# Minibinder variants against molybdopterin converting factor subunit 1

The target was molybdopterin converting factor subunit 1 from Pseudomonadota.

Target sequence: MVKLMYFAQLAETLDCTSEQVTLPVSVGNVSQLVDWLGRREDACWKALAGDKVAVMVNRQPSGPETAIKDGDEIAFIPERLK

Starting binder sequence: SSSSSFDFKAASKELDKVEKDDELFLDVVADIIIAIARSKEESKDARKAAKKAAKILTKKIKKLKKEGKEKSSKYQNFKNSLSFLKKTKYLKNQ

The predicted pose of the binder on its target:
């Protein structure tokens, strides 16, 4: 299981501040996680794929190929000011 | 597409301007968190911005707790933001 956190206006857009999820085997990195969340029925989840959203893994900056494992903490933080 | 560096001094001033607007306040705090995580060197202005954001968050958290709103999404958003600031090099226990 991983903990997902949604900061600032993302929490409002998604109507969710945090959740714990069990990732499918196909989701092993940040890019795959964003894709997986964006396949949810509500189109609001596609906001996570925006180029103005920073993703942190265990409180450290990450990239699309950053690995994700059980027990990780993933934070989605909007970059509203550029 | 934007400037090459983050202006922590401007962010500190903006925190004061938007303190009463929880939505805008959280947007500014998010910018500060990201900028600190990406910065390689310590900055006086970054330390000042982090401390100010944490102080205001602490006040907002106390207010919501006193109002019995600890289960609200706003309370949790404030708590998450404060937790990230406290783990920075500027607010760690030293």
């Amino acid at each position: 299981m991983v903990k997902l956190m949604y900061f600032a206006q993302l929490a409002e857009t998604l109507d969710c501040t945090s959740e714990q999820v069990t990732l499918p085997v196909s989701v092993g990195n940040v890019s795959q996680l964003v894709d997986w969340l964006g396949r949810r029925e509500d189109a609001c989840w596609k906001a996570l794929a925006g180029d103005k959203v920073a993703v942190m893994v265990n409180r450290q900056p990450s990239g699309p190929e950053t690995a994700i494992k059980d027990g990780d903490e993933i934070a989605f933080i909007p970059e509203r000011l550029k | 597409s934007s400037s090459s560096s983050f202006d922590f001094k401007a962010a500190s001033k903006e925190l004061d301007k938007v303190e009463k607007d929880d939505e805008l306040f959280l947007d500014v705090v998010a910018d500060i968190i990201i900028a600190i995580a990406r910065s390689k060197e310590e900055s006086k202005d970054a330390r000042k911005a982090a401390k100010k954001a944490a102080k205001i968050l602490t006040k907002k958290i106390k207010k919501l707790k006193k109002e019995g709103k600890e289960k609200s999404s706003k309370y949790q958003n404030f708590k998450n933001s404060l937790s990230f600031l406290k783990k920075t090099k500027y607010l760690k226990n030293q």

All structures and binding outcomes here were computed, not measured.

## Trial 1: Ile33Gln

Predicted binding with Ile33Gln improved. In binder helix 2, Ile33 had grazed target Phe7, Met56 and Ile77, and glutamine grazed only Phe7 and Ile77. Elsewhere, binder Ile34 gained packing against target Met56, binder Arg38 reached target Pro61, and binder Asn80 hydrogen-bonded to the backbone of target Thr17, while binder Ser83 lost its hydrogen bonds to target Arg59. The benefit may have come from this resettling of the interface. The variant became the parent, the design on which further substitutions were made.

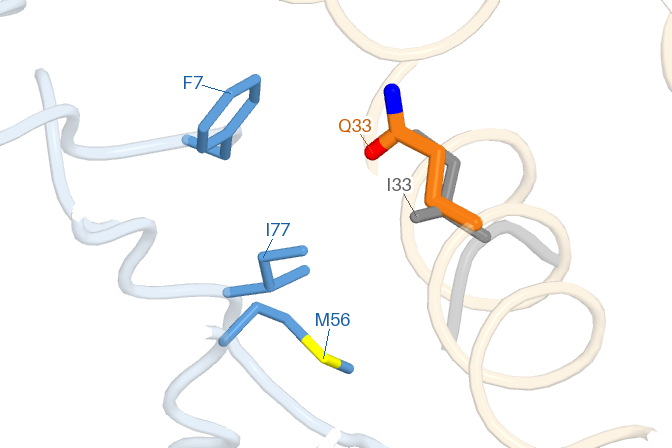
Ile33Gln is shown with the old side chain in gray, the new one in orange, and target Phe7, Met56 and Ile77 in blue. Each close-up shows one of several predicted models, with close polar atoms joined by dashes; a bond that most other predictions lack is treated as absent in the text.

## Trial 2: Ser2Asn, Ser12Glu, Leu24Lys, Thr88Ser

The binder was modified through Ser2Asn, Ser12Glu, Leu24Lys and Thr88Ser, and its predicted affinity rose. None of these positions touched the target consistently, before or after. Binder Ser81 newly packed against target Phe7, but the contacts did not reveal which substitution helped. All four were carried forward.

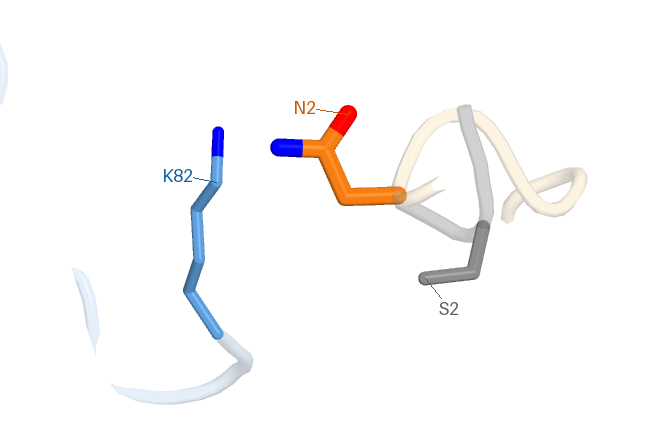
Ser2Asn is shown with target Lys82.

## Trial 3: Arg38Ser

The Arg38Ser variant was predicted to be a far weaker binder than the parent. Binder Arg38 had rested against target Pro61 and formed a salt bridge with target Glu79. Serine, short and uncharged, only brushed Pro61. Losing the bridge and the packing probably outweighed a new salt bridge between binder Asp27 and target Arg80. The parent was kept.

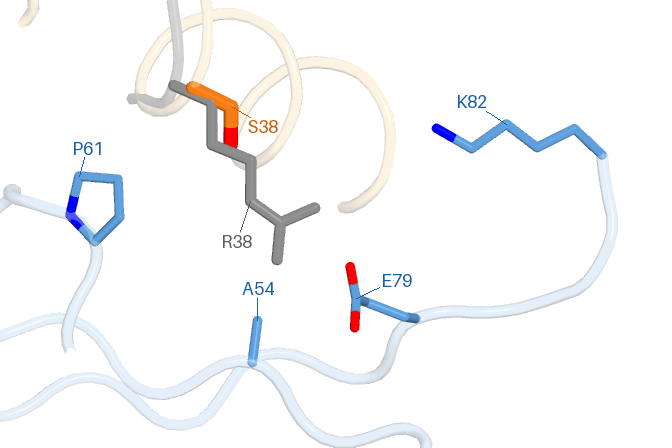
Arg38Ser is shown with target Ala54, Pro61, Glu79 and Lys82.

## Trial 4: Phe6Asn, Glu23Pro, Asp27Lys, Arg38Phe

The binder bearing Phe6Asn, Glu23Pro, Asp27Lys and Arg38Phe was predicted to engage the target far less tightly than the parent. Binder positions 6 and 23 lost their packing against target Leu81 and Gln9, respectively. Binder Lys27 put a positive charge near target Arg80 and Lys82, and binder Phe38 still met target Pro61 but could not pair with Glu79. Poorer charge matching was a plausible cause, though proline may also have disturbed helix 2. The set was dropped.

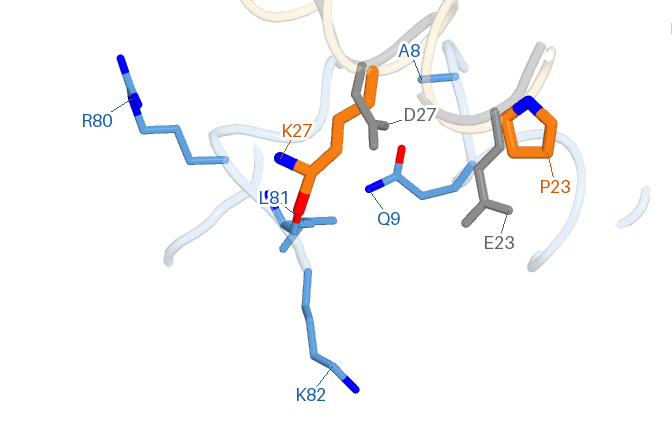
Asp27Lys and Glu23Pro are shown with target Ala8, Gln9, Arg80, Leu81 and Lys82.

## Trial 5: Asn2Trp, Glu23His, Gln33Tyr, Asn77Asp

The computed verdict on Asn2Trp, Glu23His, Gln33Tyr and Asn77Asp was much weaker binding. The variant could not be placed reliably on the target, so its contacts offered no explanation. In the parent, which was retained, binder Gln33 lay near target Phe7 and Ile77, and binder Asn77 hydrogen-bonded to the backbone of target Ala8.

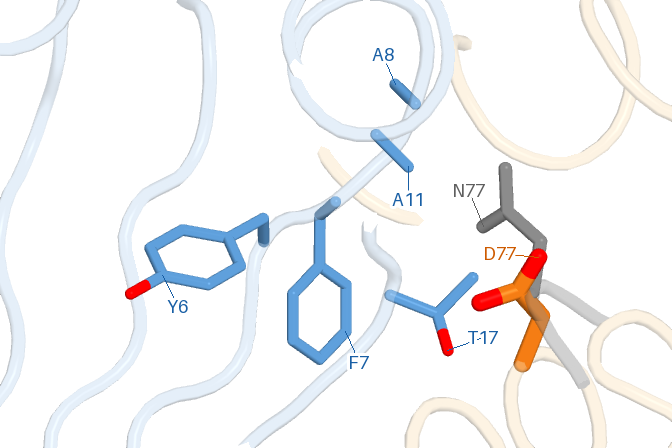
Asn77Asp is shown with target Tyr6, Phe7, Ala8, Ala11 and Thr17.

## Trial 6: Leu26Val

Predicted binding with Leu26Val held about level. Valine packed against target Ala8 as leucine had, and binder Gln33 settled against target Phe7. The Ala8 contact apparently did not need leucine's full length. The substitution was not carried forward.

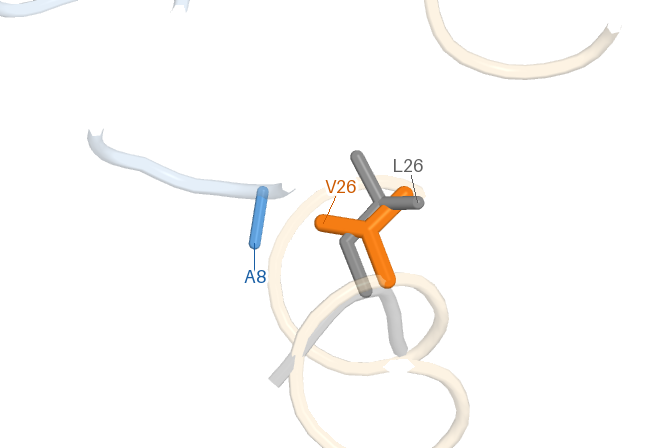
Leu26Val is shown with target Ala8.

## Trial 7: Ala30Leu, Gln33His, Ile34Val, Arg38Thr

With Ala30Leu, Gln33His, Ile34Val and Arg38Thr introduced into helix 2, the binder's predicted affinity fell sharply. No dependable model of the complex emerged. The set shortened binder Ile34, which had packed against target Ala54, Met56, Ile77 and Glu79, and removed the arginine that paired with Glu79. That loss could have contributed, as in trial 3, but no substitution was isolated. The parent stood.

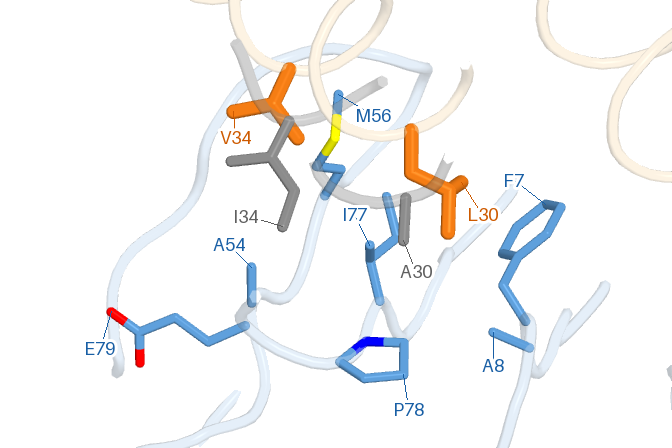
Ile34Val and Ala30Leu are shown with target Phe7, Ala8, Ala54, Met56, Ile77, Pro78 and Glu79.

## Trial 8: Asn2Gln, Phe6Arg

The variant with Asn2Gln and Phe6Arg was a weaker predicted binder than the parent. Binder position 2 made no lasting contact in either form. Binder Phe6, in a loop, had packed against target Leu81, and arginine gave up this hydrophobic contact. Binder Ser81 also left target Phe7. These losses may have outweighed a new salt bridge from binder Glu14 to target Arg80. Neither substitution was kept.

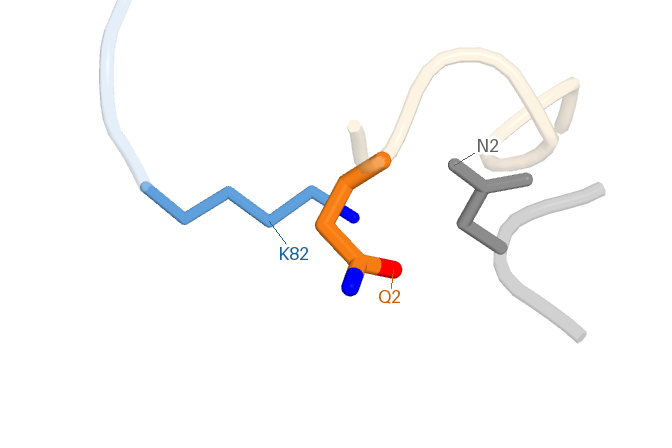
Asn2Gln is shown with target Lys82, with the old binder superimposed on the new pose.

## Trial 9: Ser81Tyr

The binder bearing Ser81Tyr was modelled as engaging the target much less tightly than the parent. In binder helix 4, tyrosine kept serine's contact with target Phe7 and added a hydrogen bond to the backbone of target Ala8. However, binder Leu26 lost its packing against Ala8, binder Asn77 its hydrogen bond there, and binder Gln76 its packing against target Thr17. The large ring probably crowded a space suited to a small residue. Serine stayed.

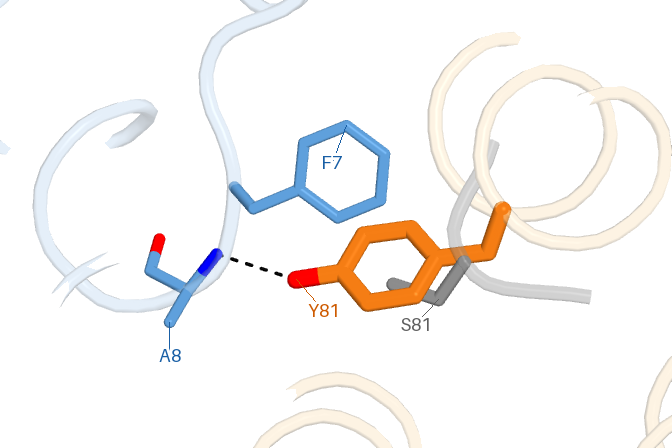
Ser81Tyr is shown with target Phe7 and Ala8.

## Trial 10: Asn77Val

For Asn77Val, the computed verdict was weaker binding. The binder exchanged a hydrogen bond to the backbone of target Ala8 for packing against target Thr17. The lost bond need not have been the cause, since valine branches close to the backbone and may have fitted this helical site poorly. The parent was unchanged.

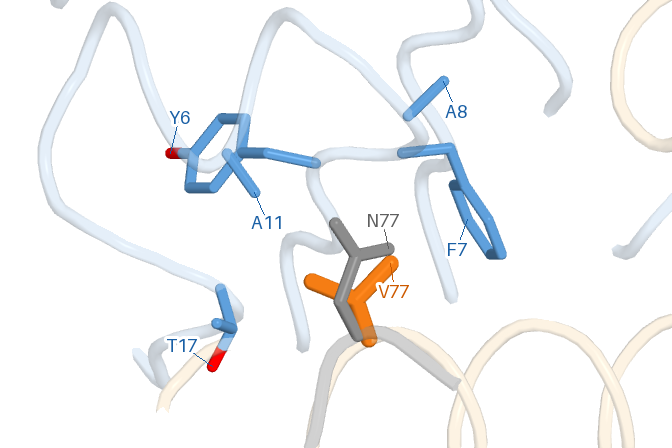
Asn77Val is shown with target Tyr6, Phe7, Ala8, Ala11 and Thr17.

## Trial 11: Leu26Gln, Ile36Val

Predicted binding with Leu26Gln and Ile36Val improved. Binder Gln26 lay against target Ala8 as leucine had, and binder position 36 still made no regular contact. Binder Gln33 gained packing against target Phe7, while binder Asn77 lost its hydrogen bond to target Ala8, suggesting that this bond was dispensable. The contacts did not clearly explain the gain. Both substitutions entered the new parent.

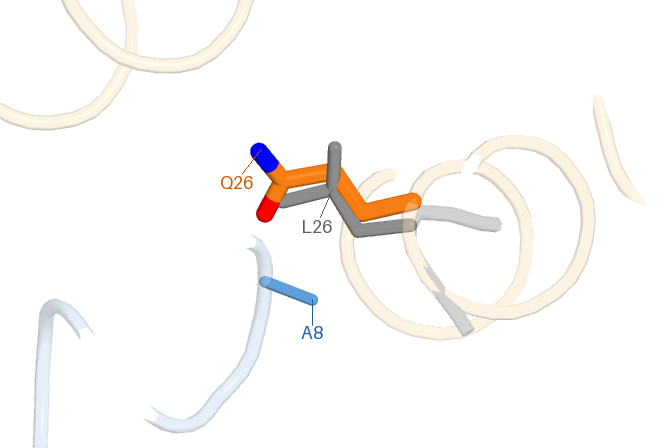
Leu26Gln is shown with target Ala8.

## Trial 12: Ser81Met

The binder was modified through Ser81Met, and its predicted affinity fell steeply. Methionine packed against target Phe7, as serine had, and binder Asn77 regained its hydrogen bond to target Ala8. These contacts did not account for the fall, but together with Ser81Tyr the result suggested little room at this position. Serine was again kept.

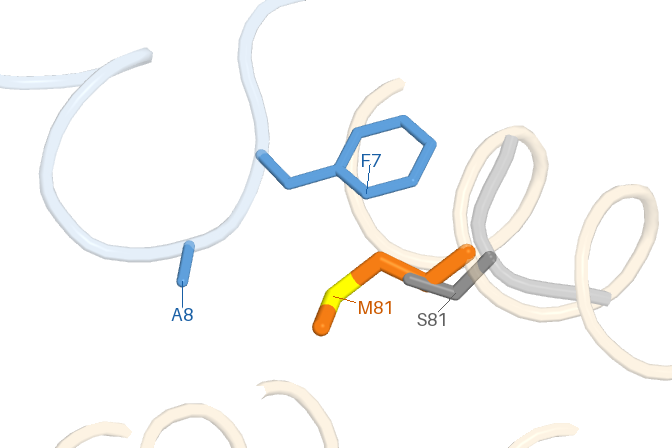
Ser81Met is shown with target Phe7 and Ala8.

## Trial 13: Glu23Asp, Asp27Asn, Ala37Ile, Asn80Glu

The variant with Glu23Asp, Asp27Asn, Ala37Ile and Asn80Glu was predicted to bind far more weakly than the parent. Binder Asp23 remained near the like charge of target Glu12, and neutral binder Asn27 lost the salt bridge to target Arg80. Binder Glu80 traded packing against target Phe7 for polar contacts with target Lys3 and Ser18. Binder Ile37 reached beyond target Met56 to Arg59, Gln60 and Pro61, while binder Arg38 left target Pro61 and binder Phe84 left target Met56. Crowding and the lost bridge may both have mattered. The set was discarded.

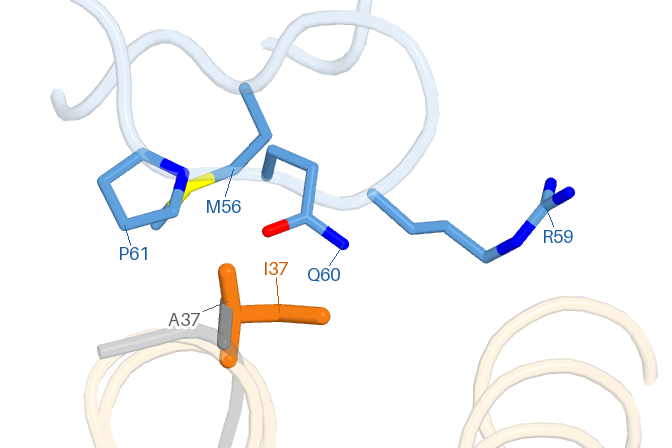
Ala37Ile is shown with target Met56, Arg59, Gln60 and Pro61.

## Trial 14: Ile34Arg, Lys87Ala

The binder bearing Ile34Arg and Lys87Ala was predicted to hold the target far less tightly than the parent. Binder Arg34 kept isoleucine's packing partners and added a salt bridge to target Glu79 and a hydrogen bond to the backbone of target Pro78. Binder Ala87 still touched target Arg59 but lost lysine's salt bridge to target Glu73. Burying a charge against nonpolar target Ala54, Met56 and Ile77 may have cost more than the new bonds returned, although the substitutions were not tested separately. Neither was retained.

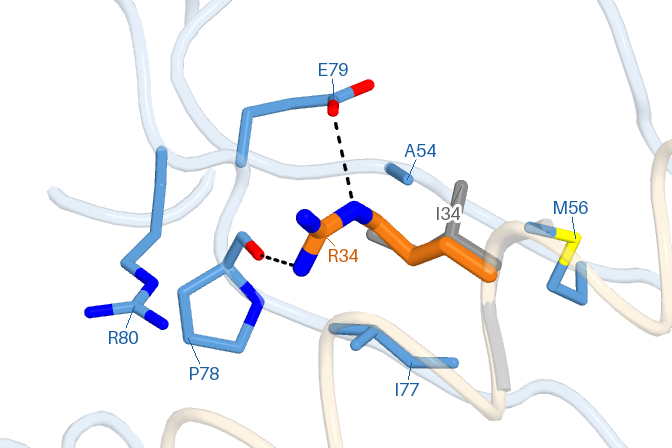
Ile34Arg is shown with target Ala54, Met56, Ile77, Pro78, Glu79 and Arg80.

## Trial 15: Val28Tyr, Ala37Arg

The verdict on Val28Tyr and Ala37Arg was that predicted binding worsened. Binder position 28 only skimmed target Arg80 in either form. Binder Arg37 kept alanine's contact with target Met56, reached target Pro61 and hydrogen-bonded to the backbone of target Arg59, but binder Gln33 lost its packing against target Phe7. As in trial 13, a larger residue 37 may have shifted helix 2. The parent remained.

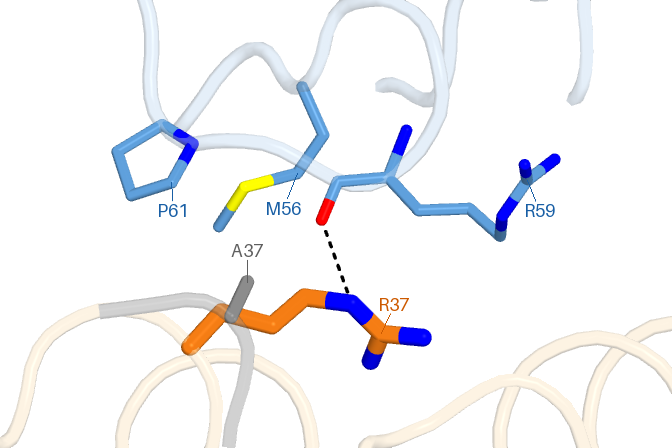
Ala37Arg is shown with target Met56, Arg59 and Pro61.

## Trial 16: Ala30Val, Asp31Leu, Ile34Tyr, Lys87Ala

Predicted binding with Ala30Val, Asp31Leu, Ile34Tyr and Lys87Ala worsened greatly. The bound arrangement was too uncertain to yield contacts. In the parent, binder Asp31 had formed salt bridges with target Arg80 and Lys82, and binder Lys87 with target Glu73. Removing these charges or adding bulk at binder positions 30 and 34 could have been responsible. The set was dropped.

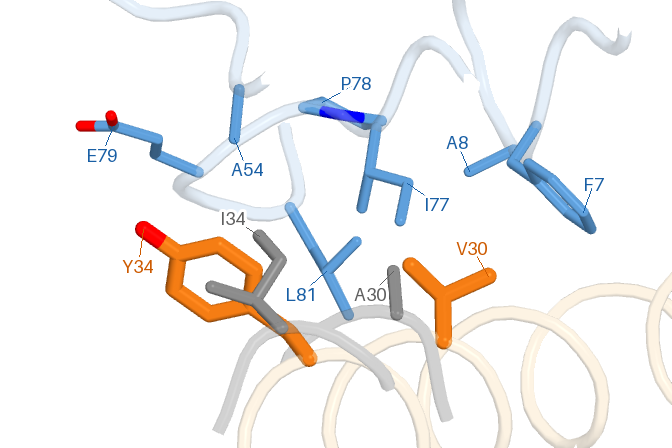
Ile34Tyr and Ala30Val are shown with target Phe7, Ala8, Ala54, Ile77, Pro78, Glu79 and Leu81.

## Trial 17: Lys20Gly, Gln26Leu, Asn77Gly, Lys87Asn

The binder received Lys20Gly, Gln26Leu, Asn77Gly and Lys87Asn, and its predicted affinity held roughly steady. Binder position 20 lay outside the interface, position 77 touched the target only lightly before and after, and Leu26 maintained the contact with target Ala8. Binder Asn87 lost the salt bridge to target Glu73 but kept its packing against target Arg59, gained a backbone hydrogen bond to it and removed a like charge beside it. These effects may have cancelled. The parent was kept.

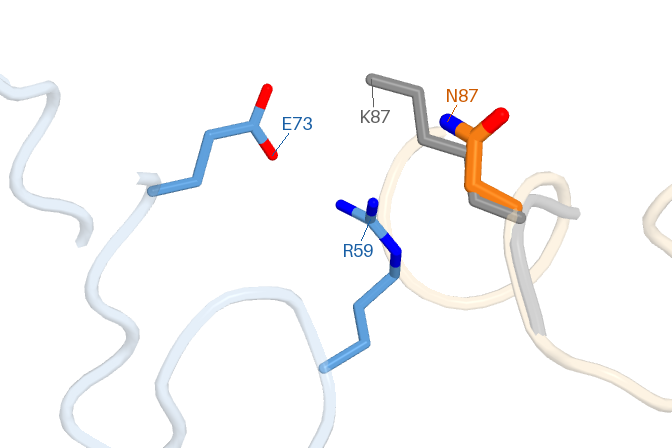
Lys87Asn is shown with target Arg59 and Glu73.

## Trial 18: Gln26Leu, Gln76Lys, Phe84Ala, Lys87Glu

The variant with Gln26Leu, Gln76Lys, Phe84Ala and Lys87Glu was a far weaker predicted binder than the parent. Binder Phe84 had spanned target Phe7, Met56, Arg59, Ala75 and Ile77, whereas alanine reached only Phe7. Binder Glu87 could not pair with target Glu73, and binder positions 26 and 76 kept their partners. Loss of the aromatic ring was the likeliest cause, though it was not tested alone. The set was not adopted.

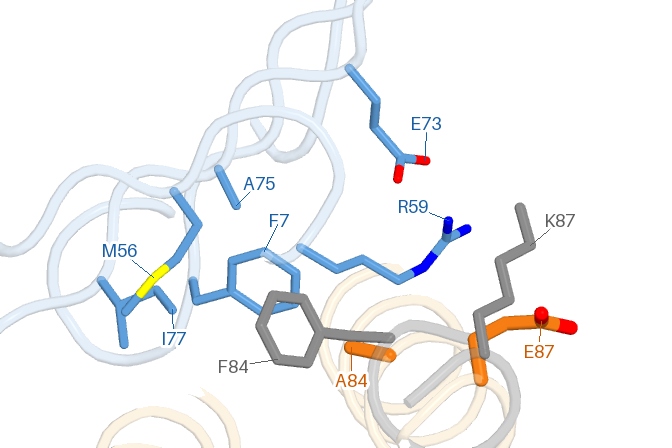
Phe84Ala and Lys87Glu are shown with target Phe7, Met56, Arg59, Glu73, Ala75 and Ile77.

## Best design

The best design came from trial 11 and was predicted to bind far better than the start, with a confidently modelled interface. It carried Ser2Asn, Ser12Glu, Leu24Lys, Leu26Gln, Ile33Gln, Ile36Val and Thr88Ser.

Final binder sequence: SNSSSFDFKAAEKELDKVEKDDEKFQDVVADIQIAVARSKEESKDARKAAKKAAKILTKKIKKLKKEGKEKSSKYQNFKNSLSFLKKSKYLKNQ

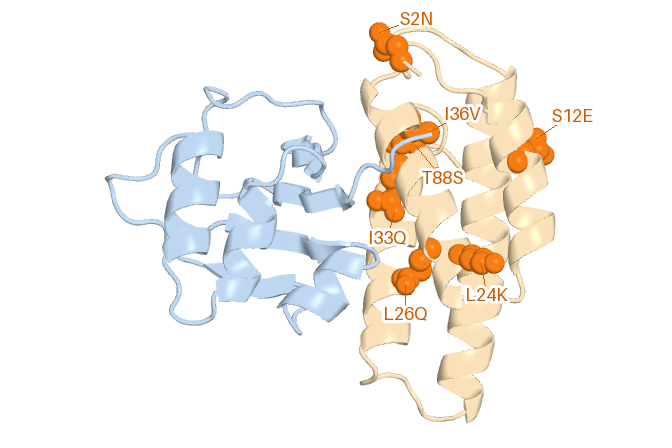
The final complex is shown with the target in pale blue, the binder in pale orange and the side chains that differ from the start as orange spheres.

## What the target wants from a binder

The predictions favored hydrophobic side chains at binder Ile34 and Phe84, covering the target patch around Phe7, Met56 and Ile77, with small residues beside them at binder Ala37 and Ser81. Around this core they favored complementary charges: binder Arg38 opposite target Glu79, and binder Asp27 and Asp31 by target Arg80 and Lys82. Of these positions, only 38 and 81 were tested alone.

At the edges, the predictions preferred glutamine to isoleucine at binder position 33 and accepted leucine, valine or glutamine at 26. Binder Gly77 and Asn87 were tolerated within one combination.

The predictions argued against bulk at binder position 81, valine at 77 and removal of Arg38. Less directly, they disfavored enlarging binder Ala37, putting a charge or a large ring at 34, truncating Phe84 and losing the Phe6 contact with target Leu81. Added hydrogen bonds and salt bridges were a poor guide by themselves, since several variants gained them and still had lower predicted affinity.